Editing a nanobody against a Paenibacillus YopX domain

The target is a YopX domain-containing protein from Paenibacillus, and the sequence used may be just one domain of it.

Target sequence: MRGYRFRGKRLDNGEWVFGFGAFIWEDDGVKRAEIYSTCGVYDVDPETVGQYTGKKDEEKNEIFDGDKLYAPGNLDADLQYVGTVEWDDNDNRWEVASFHGRFEYIPDGCVVHGNRWDNPDLLGSEKV

Its site is a patch of strands and loops, which the binder, a 112-residue nanobody, approached with its CDR loops and part of its framework.

Starting binder: EVQLVESGGGLVQAGGSLRLSCVASGITSSLDPMAWYRQPPGNERDWVATIFLDITFYADSVKGRFTVSRDNAKNTLYLQMNSLEPEDTATYYCWDPTNPIWGQGTLVTVSS

Backbone model:
């Protein structure tokens, strides 16, 4: 395996599956999706399908579309919310955005701490 | 034309301090975010510190010793480096990812 390119939440058990391909289509107005892995083809929730960004965080975890990124402060052990990973179709780049602003790239020094589907309300310091 | 000019590098004894400056000229209203990187001799460029809004964050190797700050009135990014170690020896660059543009670098040499 040369690394995962896509993920999605399996419809049968709610667990994440990672694969080298994703297919999303409509069947009678209902969105459907599949993740293609070396172990098989899995039906997934189309709203959870996300692409690997090509970048790993400071703990060597792969950063995917929809991941929430955090960084510690200089003198503070608590993690600070930096933003959520998203793709910008206009400029064809990964961005990391929060309520207050955005990075037009994925910054160094962050760790993945949740994602928008498993942790919709995890907003860190900007929502204390 | 946007330019970034670093200054404040030099030779310092271990345990000493230096303050680096990065003066931005040209279109500078987008000094958010800004970052410092360094390139040790014979090695790849490494991330040091980032400032974004009120958030600052640092590489593990410099936490507690280095502080990044910005003075928007002077279009200047700073890196205060305290408790310097020989391993901090590098050329230090400021980076404006919005343009994007690198500064020319300023050499810091820390002797034991």
């Amino acid at each position: 395996m040369r690394g995962y390119r896509f993920r999605g939440k399996r419809l049968d058990n709610g667990e994440w599956v990672f694969g080298f391909g994703a297919f999303i289509w409509e069947d009678d107005g209902v969105k459907r999706a599949e993740i293609y892995s070396t172990c098989g083809v899995y039906d997934v929730d189309p709203e959870t399908v996300g692409q690997y960004t090509g970048k790993k965080d400071e703990e060597k975890n792969e950063i995917f579309d929809g991941d929430k990124l955090y960084a510690p402060g200089n003198l503070d052990a608590d993690l600070q919310y930096v933003g959520t990973v998203e793709w910008d179709d206009n400029d064809n780049r990964w961005e990391v955005a929060s309520f207050h602003g955005r990075f037009e790239y994925i910054p160094d020094g962050c760790v993945v701490h949740g994602n928008r589907w498993d942790n919709p309300d995890l907003l860190g310091s900007e929502k204390v | 034309e946007v330019q970034l000019v670093e200054s404040g590098g030099g030779l310092v004894q271990a345990g000493g301090s230096l303050r680096l400056s990065c003066v931005a000229s040209g279109i500078t209203s987008s000094l958010d975010p800004m970052a410092w990187y360094r390139q040790p001799p014979g090695n790849e460029r490494d991330w040091v510190a980032t400032i974004f809004l009120d958030i600052t964050f640092y590489a593990d190797s410099v936490k507690g010793r280095f502080t990044v700050s910005r003075d928007n009135a002077k279009n200047t990014l700073y890196l205060q480096m305290n408790s310097l170690e020989p391993e901090d020896t590098a050329t230090y660059y400021c980076w404006d990812p919005t343009n994007p543009i690198w500064g020319q670098g300023t050499l810091v040499t820390v002797s034991s």

Nothing here was made or tested in a laboratory; all structures and binding effects are predictions. Residues are numbered sequentially along each chain, not by an antibody scheme. Each step edited the binder and was compared with the best design so far, initially the starting one.

The first step changed P to R at position 97, in CDR3. This form of the binder was predicted to grip the target far less tightly. The proline had rested against target Y105, but the variant could not be placed reliably. A long, flexible, charged side chain may be a poor substitute for a compact ring there.

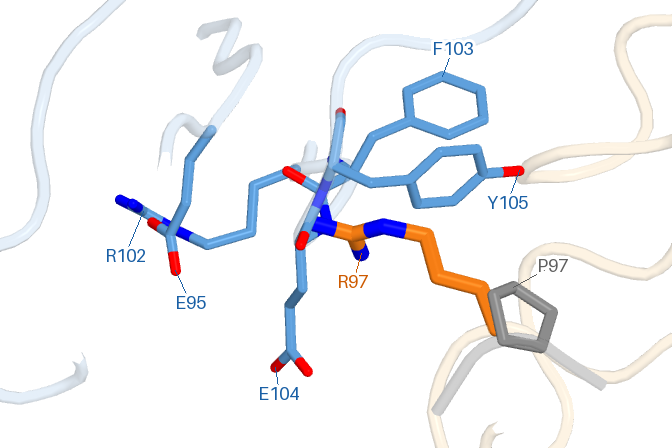
P to R at position 97 near target F103, E104 and Y105, overlaid on the earlier pose, with the old side chain gray, the new one orange and target residues blue. Each close-up shows one of several predicted models, with close polar atoms joined by dashes; only those that persist from model to model count as bonds in the text.

Changing P to V at position 33, in CDR1, weakened predicted binding. The proline had packed on target F103, and with valine the pose was uncertain. Valine is also nonpolar, so its branched shape may have been the difficulty.

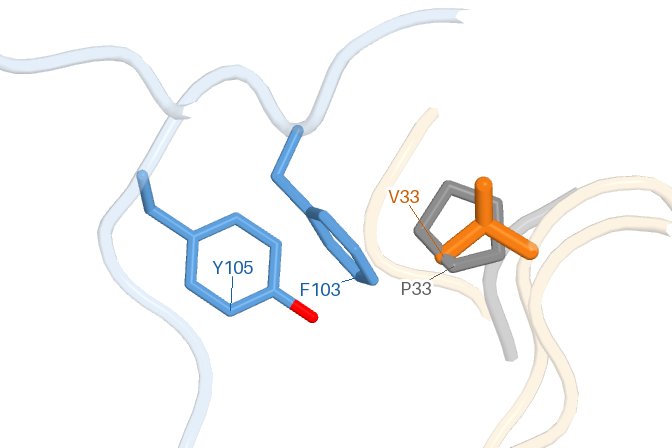
P to V at position 33, beside target F103 and Y105.

What I to K at position 55 did, basically, was sharply reduce predicted binding. This CDR2 isoleucine had only grazed target Q80 and Y81, yet no dependable pose emerged with lysine. Such light contacts did not explain so large a loss.

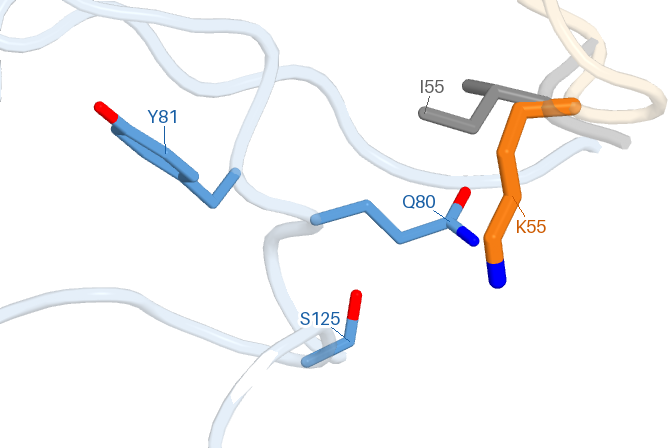
I to K at position 55, overlaid on the earlier pose near target Q80 and Y81.

With I to R at position 55, the binder was predicted to hold the target much less tightly. It too lacked a trustworthy pose, so neither long, positive side chain could stand in for the isoleucine.

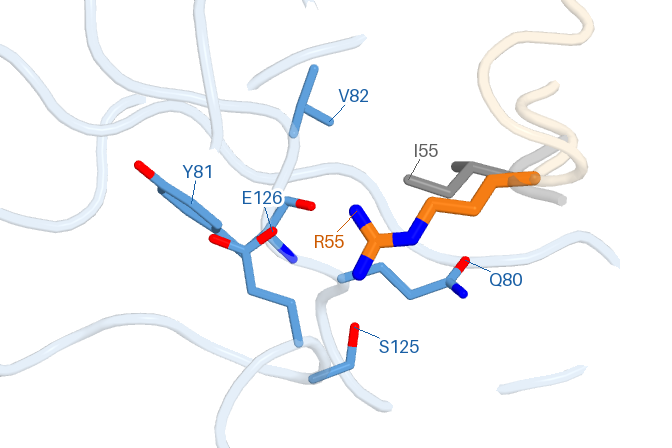
I to R at position 55, overlaid on the earlier pose near target Q80, Y81 and V82.

Pairing Y to S at position 58, in CDR2, with P to Y at position 97 greatly weakened predicted binding. The old residues had packed on target N74 and Y105, respectively. The variant had no clear placement, and neither edit could be blamed alone.

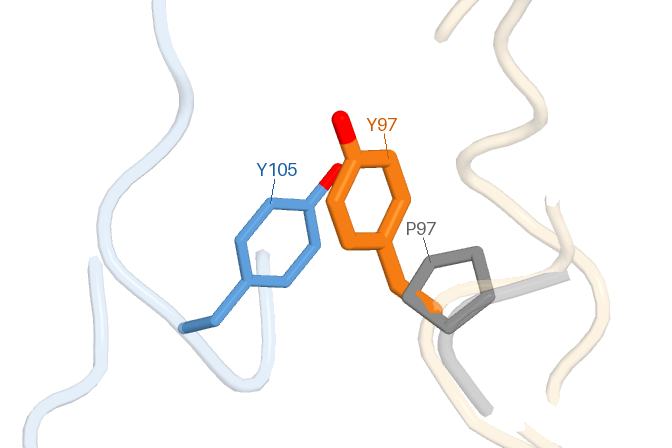
P to Y at position 97, overlaid on the earlier pose beside target Y105.

The next step combined F to V at position 52 with Y to W at position 58, and it cut predicted binding steeply. In CDR2, F52 had lain across target G101, R102 and F103, while Y58 met target N74. Valine may be too small to cover that stretch, though the unresolved pose and the second edit left this open.

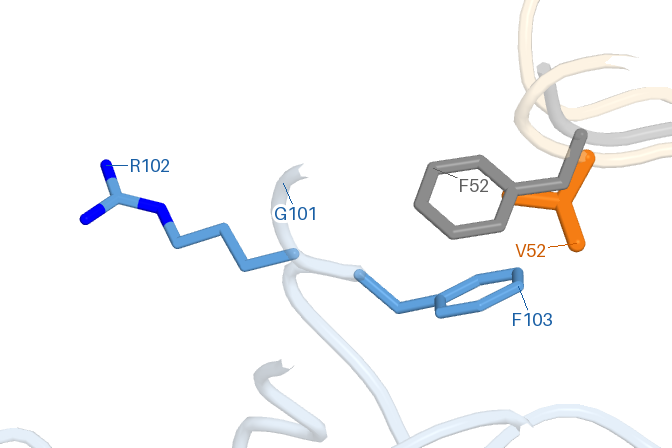
F to V at position 52, near target G101, R102 and F103.

The form with P to I at position 33 and F to I at position 57 had a far looser predicted grip, with no reliable pose. Both old residues had touched target F103, and F57 in CDR2 also covered target A71, P107, G109 and C110. Losing that broad ring or adding a branched residue at 33 could each have contributed.

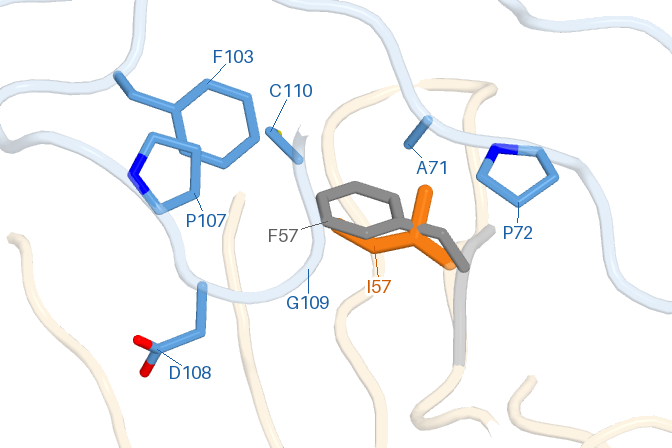
F to I at position 57, overlaid on the earlier pose near target A71, F103, P107, G109 and C110.

Together, P to A at position 33 and L to I at position 53 strengthened predicted binding, and this became the best design so far. Alanine made no consistent contact where proline had met target F103. In CDR2, I53 merely brushed target H100 and G101, whereas leucine had packed on H100. These thinner contacts did not account for the gain.

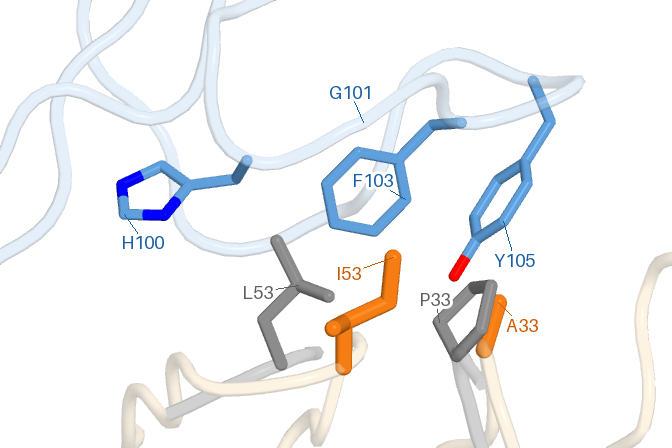
L to I at position 53 and P to A at position 33, near target H100, G101, F103 and Y105.

What I to V at position 55 did was greatly reduce predicted binding. Isoleucine had lightly touched target Q80 and V82, and the valine variant could not be positioned with confidence. Since even this small, uncharged change fared badly, the position seemed to need isoleucine's particular size and shape.

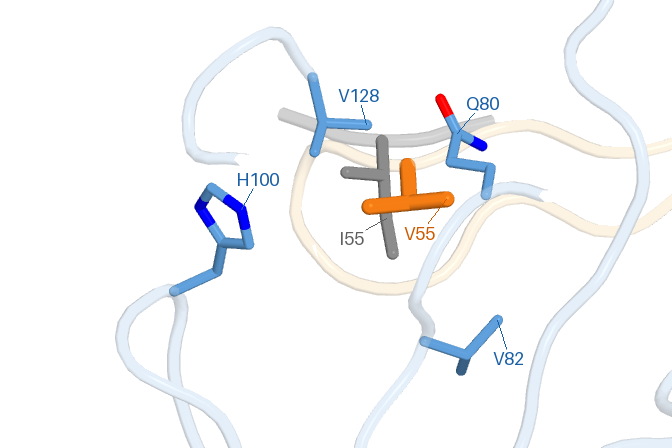
I to V at position 55, near target Q80, V82 and H100.

With F to W at position 57, the binder was predicted to grip more tightly, and the edit was kept. Tryptophan retained contacts with target A71, V82, P107 and C110, gave up F103, and added P72 and G109. It also hydrogen bonded to the backbone of target D108. Its larger ring and NH group probably suited a nonpolar patch edged by a free carbonyl. Elsewhere, binder A33 gained packing on target F103, and binder F52 and I55 on target V82, while framework contacts with target N74 were lost.

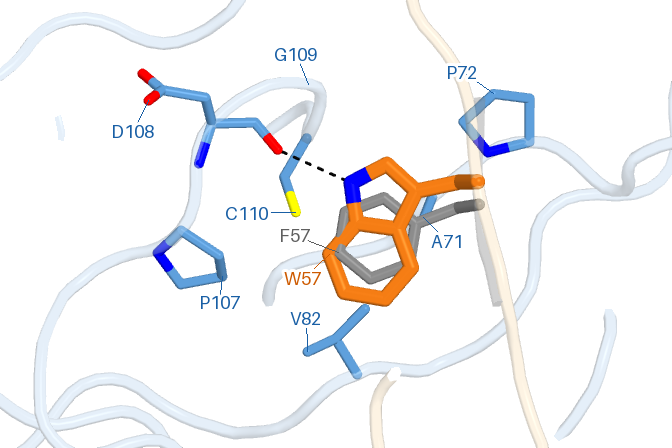
F to W at position 57, among target A71, P72, V82, P107, D108, G109 and C110.

Reversing an earlier edit, A to P at position 33 weakened predicted binding. Both residues packed on target F103, but with proline, binder I55, W57 and W95 lost their contacts with target V82, P72 and Y105, respectively. This isolated a benefit of alanine, which perhaps let the surrounding residues settle closer.

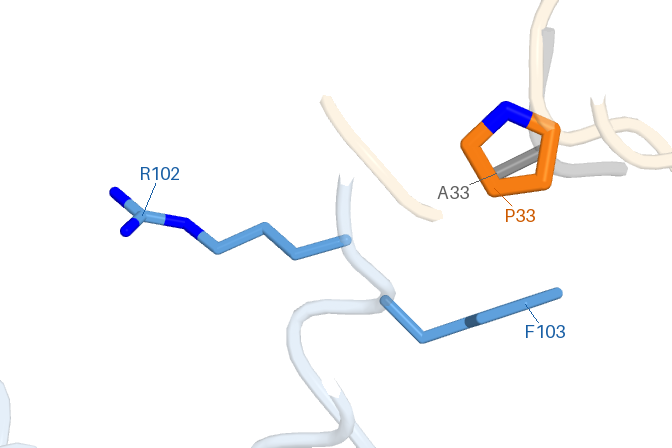
A to P at position 33, beside target R102 and F103.

Combining A to Y at position 33 with Y to V at position 58 reduced predicted binding severely. Y33 only skimmed target G101 and R102 instead of packing on F103, and V58 lost a faint contact with target N74. Binder F52, W95 and P97 also lost packing. Crowding at 33 was a plausible cause, though not an isolated one.

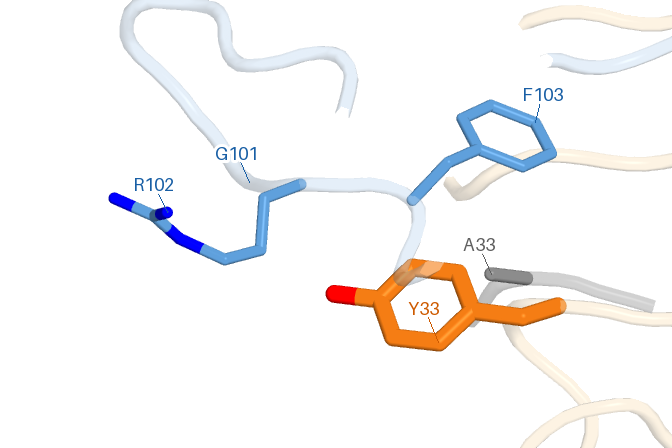
A to Y at position 33, near target G101, R102 and F103.

The form with T to I at position 98, in CDR3, was predicted to grip far less tightly. Threonine had packed against target E104 and hydrogen bonded to it, whereas isoleucine, with no hydroxyl, hardly reached it. Framework contacts with target N74 returned, but packing on target V82, P72 and F103 thinned. The hydroxyl probably helped anchor the loop.

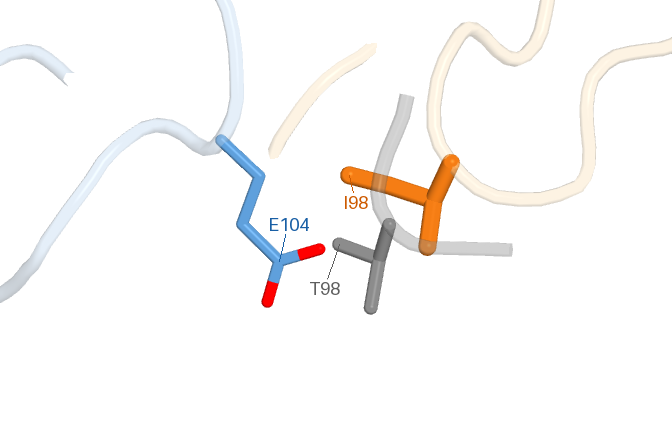
T to I at position 98, beside target E104.

Y to L at position 58 with P to Y at position 97 weakened predicted binding. L58 lost the light touch on target N74. Y97 kept proline's packing on target F103 and Y105, reached P107 and formed a backbone hydrogen bond with E104. However, binder T98 lost its own bond to E104, and packing on target R102 and V82 slipped. New contacts at one position did not guarantee a better interface.

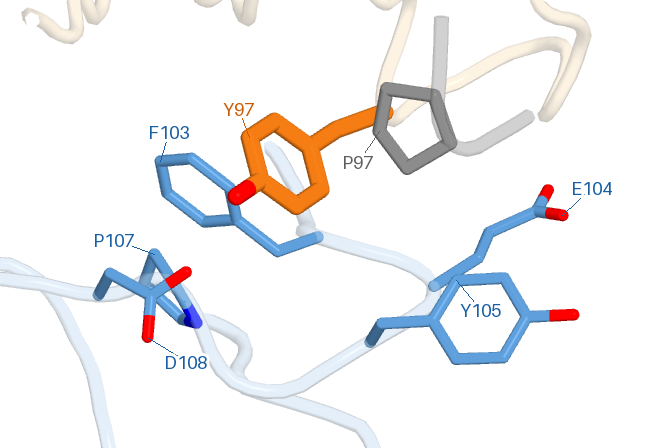
P to Y at position 97, near target F103, E104, Y105 and P107.

What I to D at position 53 did, basically, was boost predicted binding, so it was carried forward. Aspartate kept the packing on target H100 and added a hydrogen bond to it, as a carboxylate can with a histidine NH. Binder D54 also bonded to H100, and binder F52 and I55 packed against it, suggesting that CDR2 had closed around that residue.

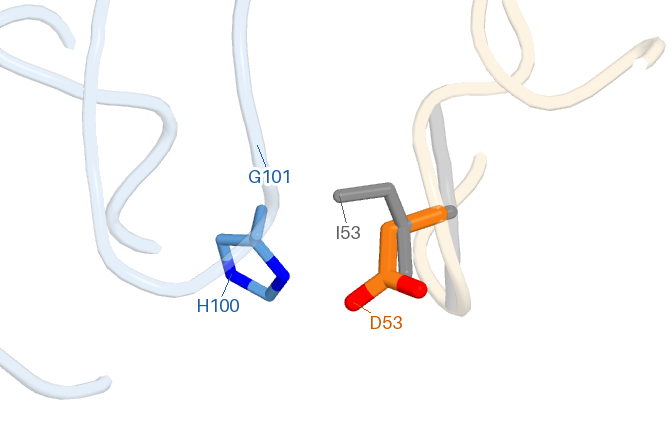
I to D at position 53, beside target H100 and G101.

With W to Y at position 95, in CDR3, the predicted grip was looser. Tryptophan had packed on target F103 and Y105, and the smaller ring apparently could not reach them consistently. CDR2 also lost hydrogen bonds to target H100 and Q80 and packing on target V82.

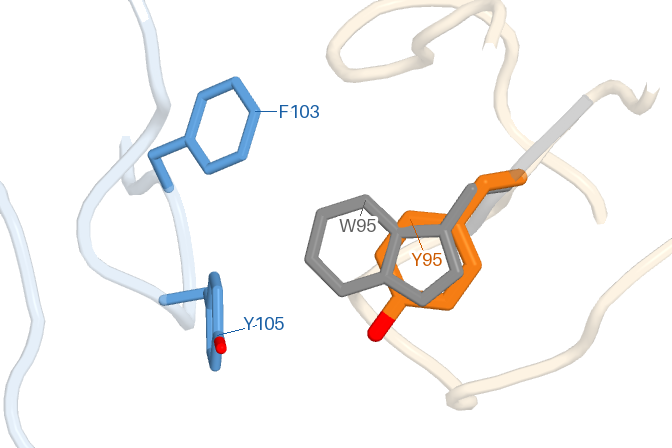
W to Y at position 95, near target F103 and Y105.

W to N at position 57 greatly weakened predicted binding and left the pose in doubt. Asparagine can donate a hydrogen bond, as tryptophan had to the target D108 backbone, but it offers little surface to cover target A71, P72, V82 and P107. The broad ring seemed to matter.

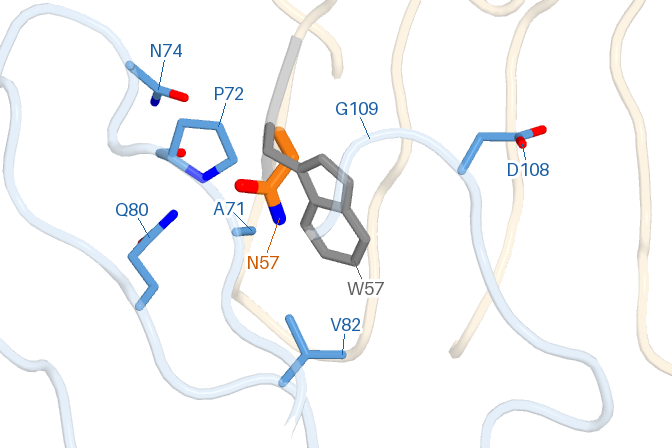
W to N at position 57, overlaid on the earlier pose near target A71, P72, V82, D108 and G109.

The best design overall carried P to A at position 33, L to D at position 53 (by way of I) and F to W at position 57. It was predicted to bind far better than the start, with a confidently modelled interface.

Final binder: EVQLVESGGGLVQAGGSLRLSCVASGITSSLDAMAWYRQPPGNERDWVATIFDDITWYADSVKGRFTVSRDNAKNTLYLQMNSLEPEDTATYYCWDPTNPIWGQGTLVTVSS

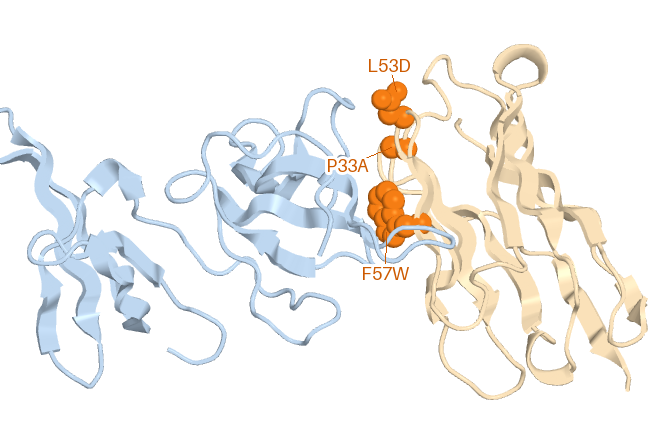
The whole final complex, with the target pale blue, the binder pale orange and side chains that differ from the start as orange spheres.

For this target, the predictions favor aromatic cover with well-placed polar anchors. On the binder, that means tryptophan at 57 over the patch around target P107, tryptophan at 95 against target F103 and Y105, and a small alanine at 33 beside F103. They favor aspartate at 53 for target H100, threonine at 98 for target E104, and isoleucine at 55 by target Q80 and V82. Binder F52 along target H100 to F103, and framework Y37 and W47 at target D108, complete the core, though none was changed alone. The predictions argue against larger residues at 33, non-aromatic ones at 57, a smaller ring at 95, lysine, arginine or valine at 55, arginine at 97, and losing the hydroxyl at 98.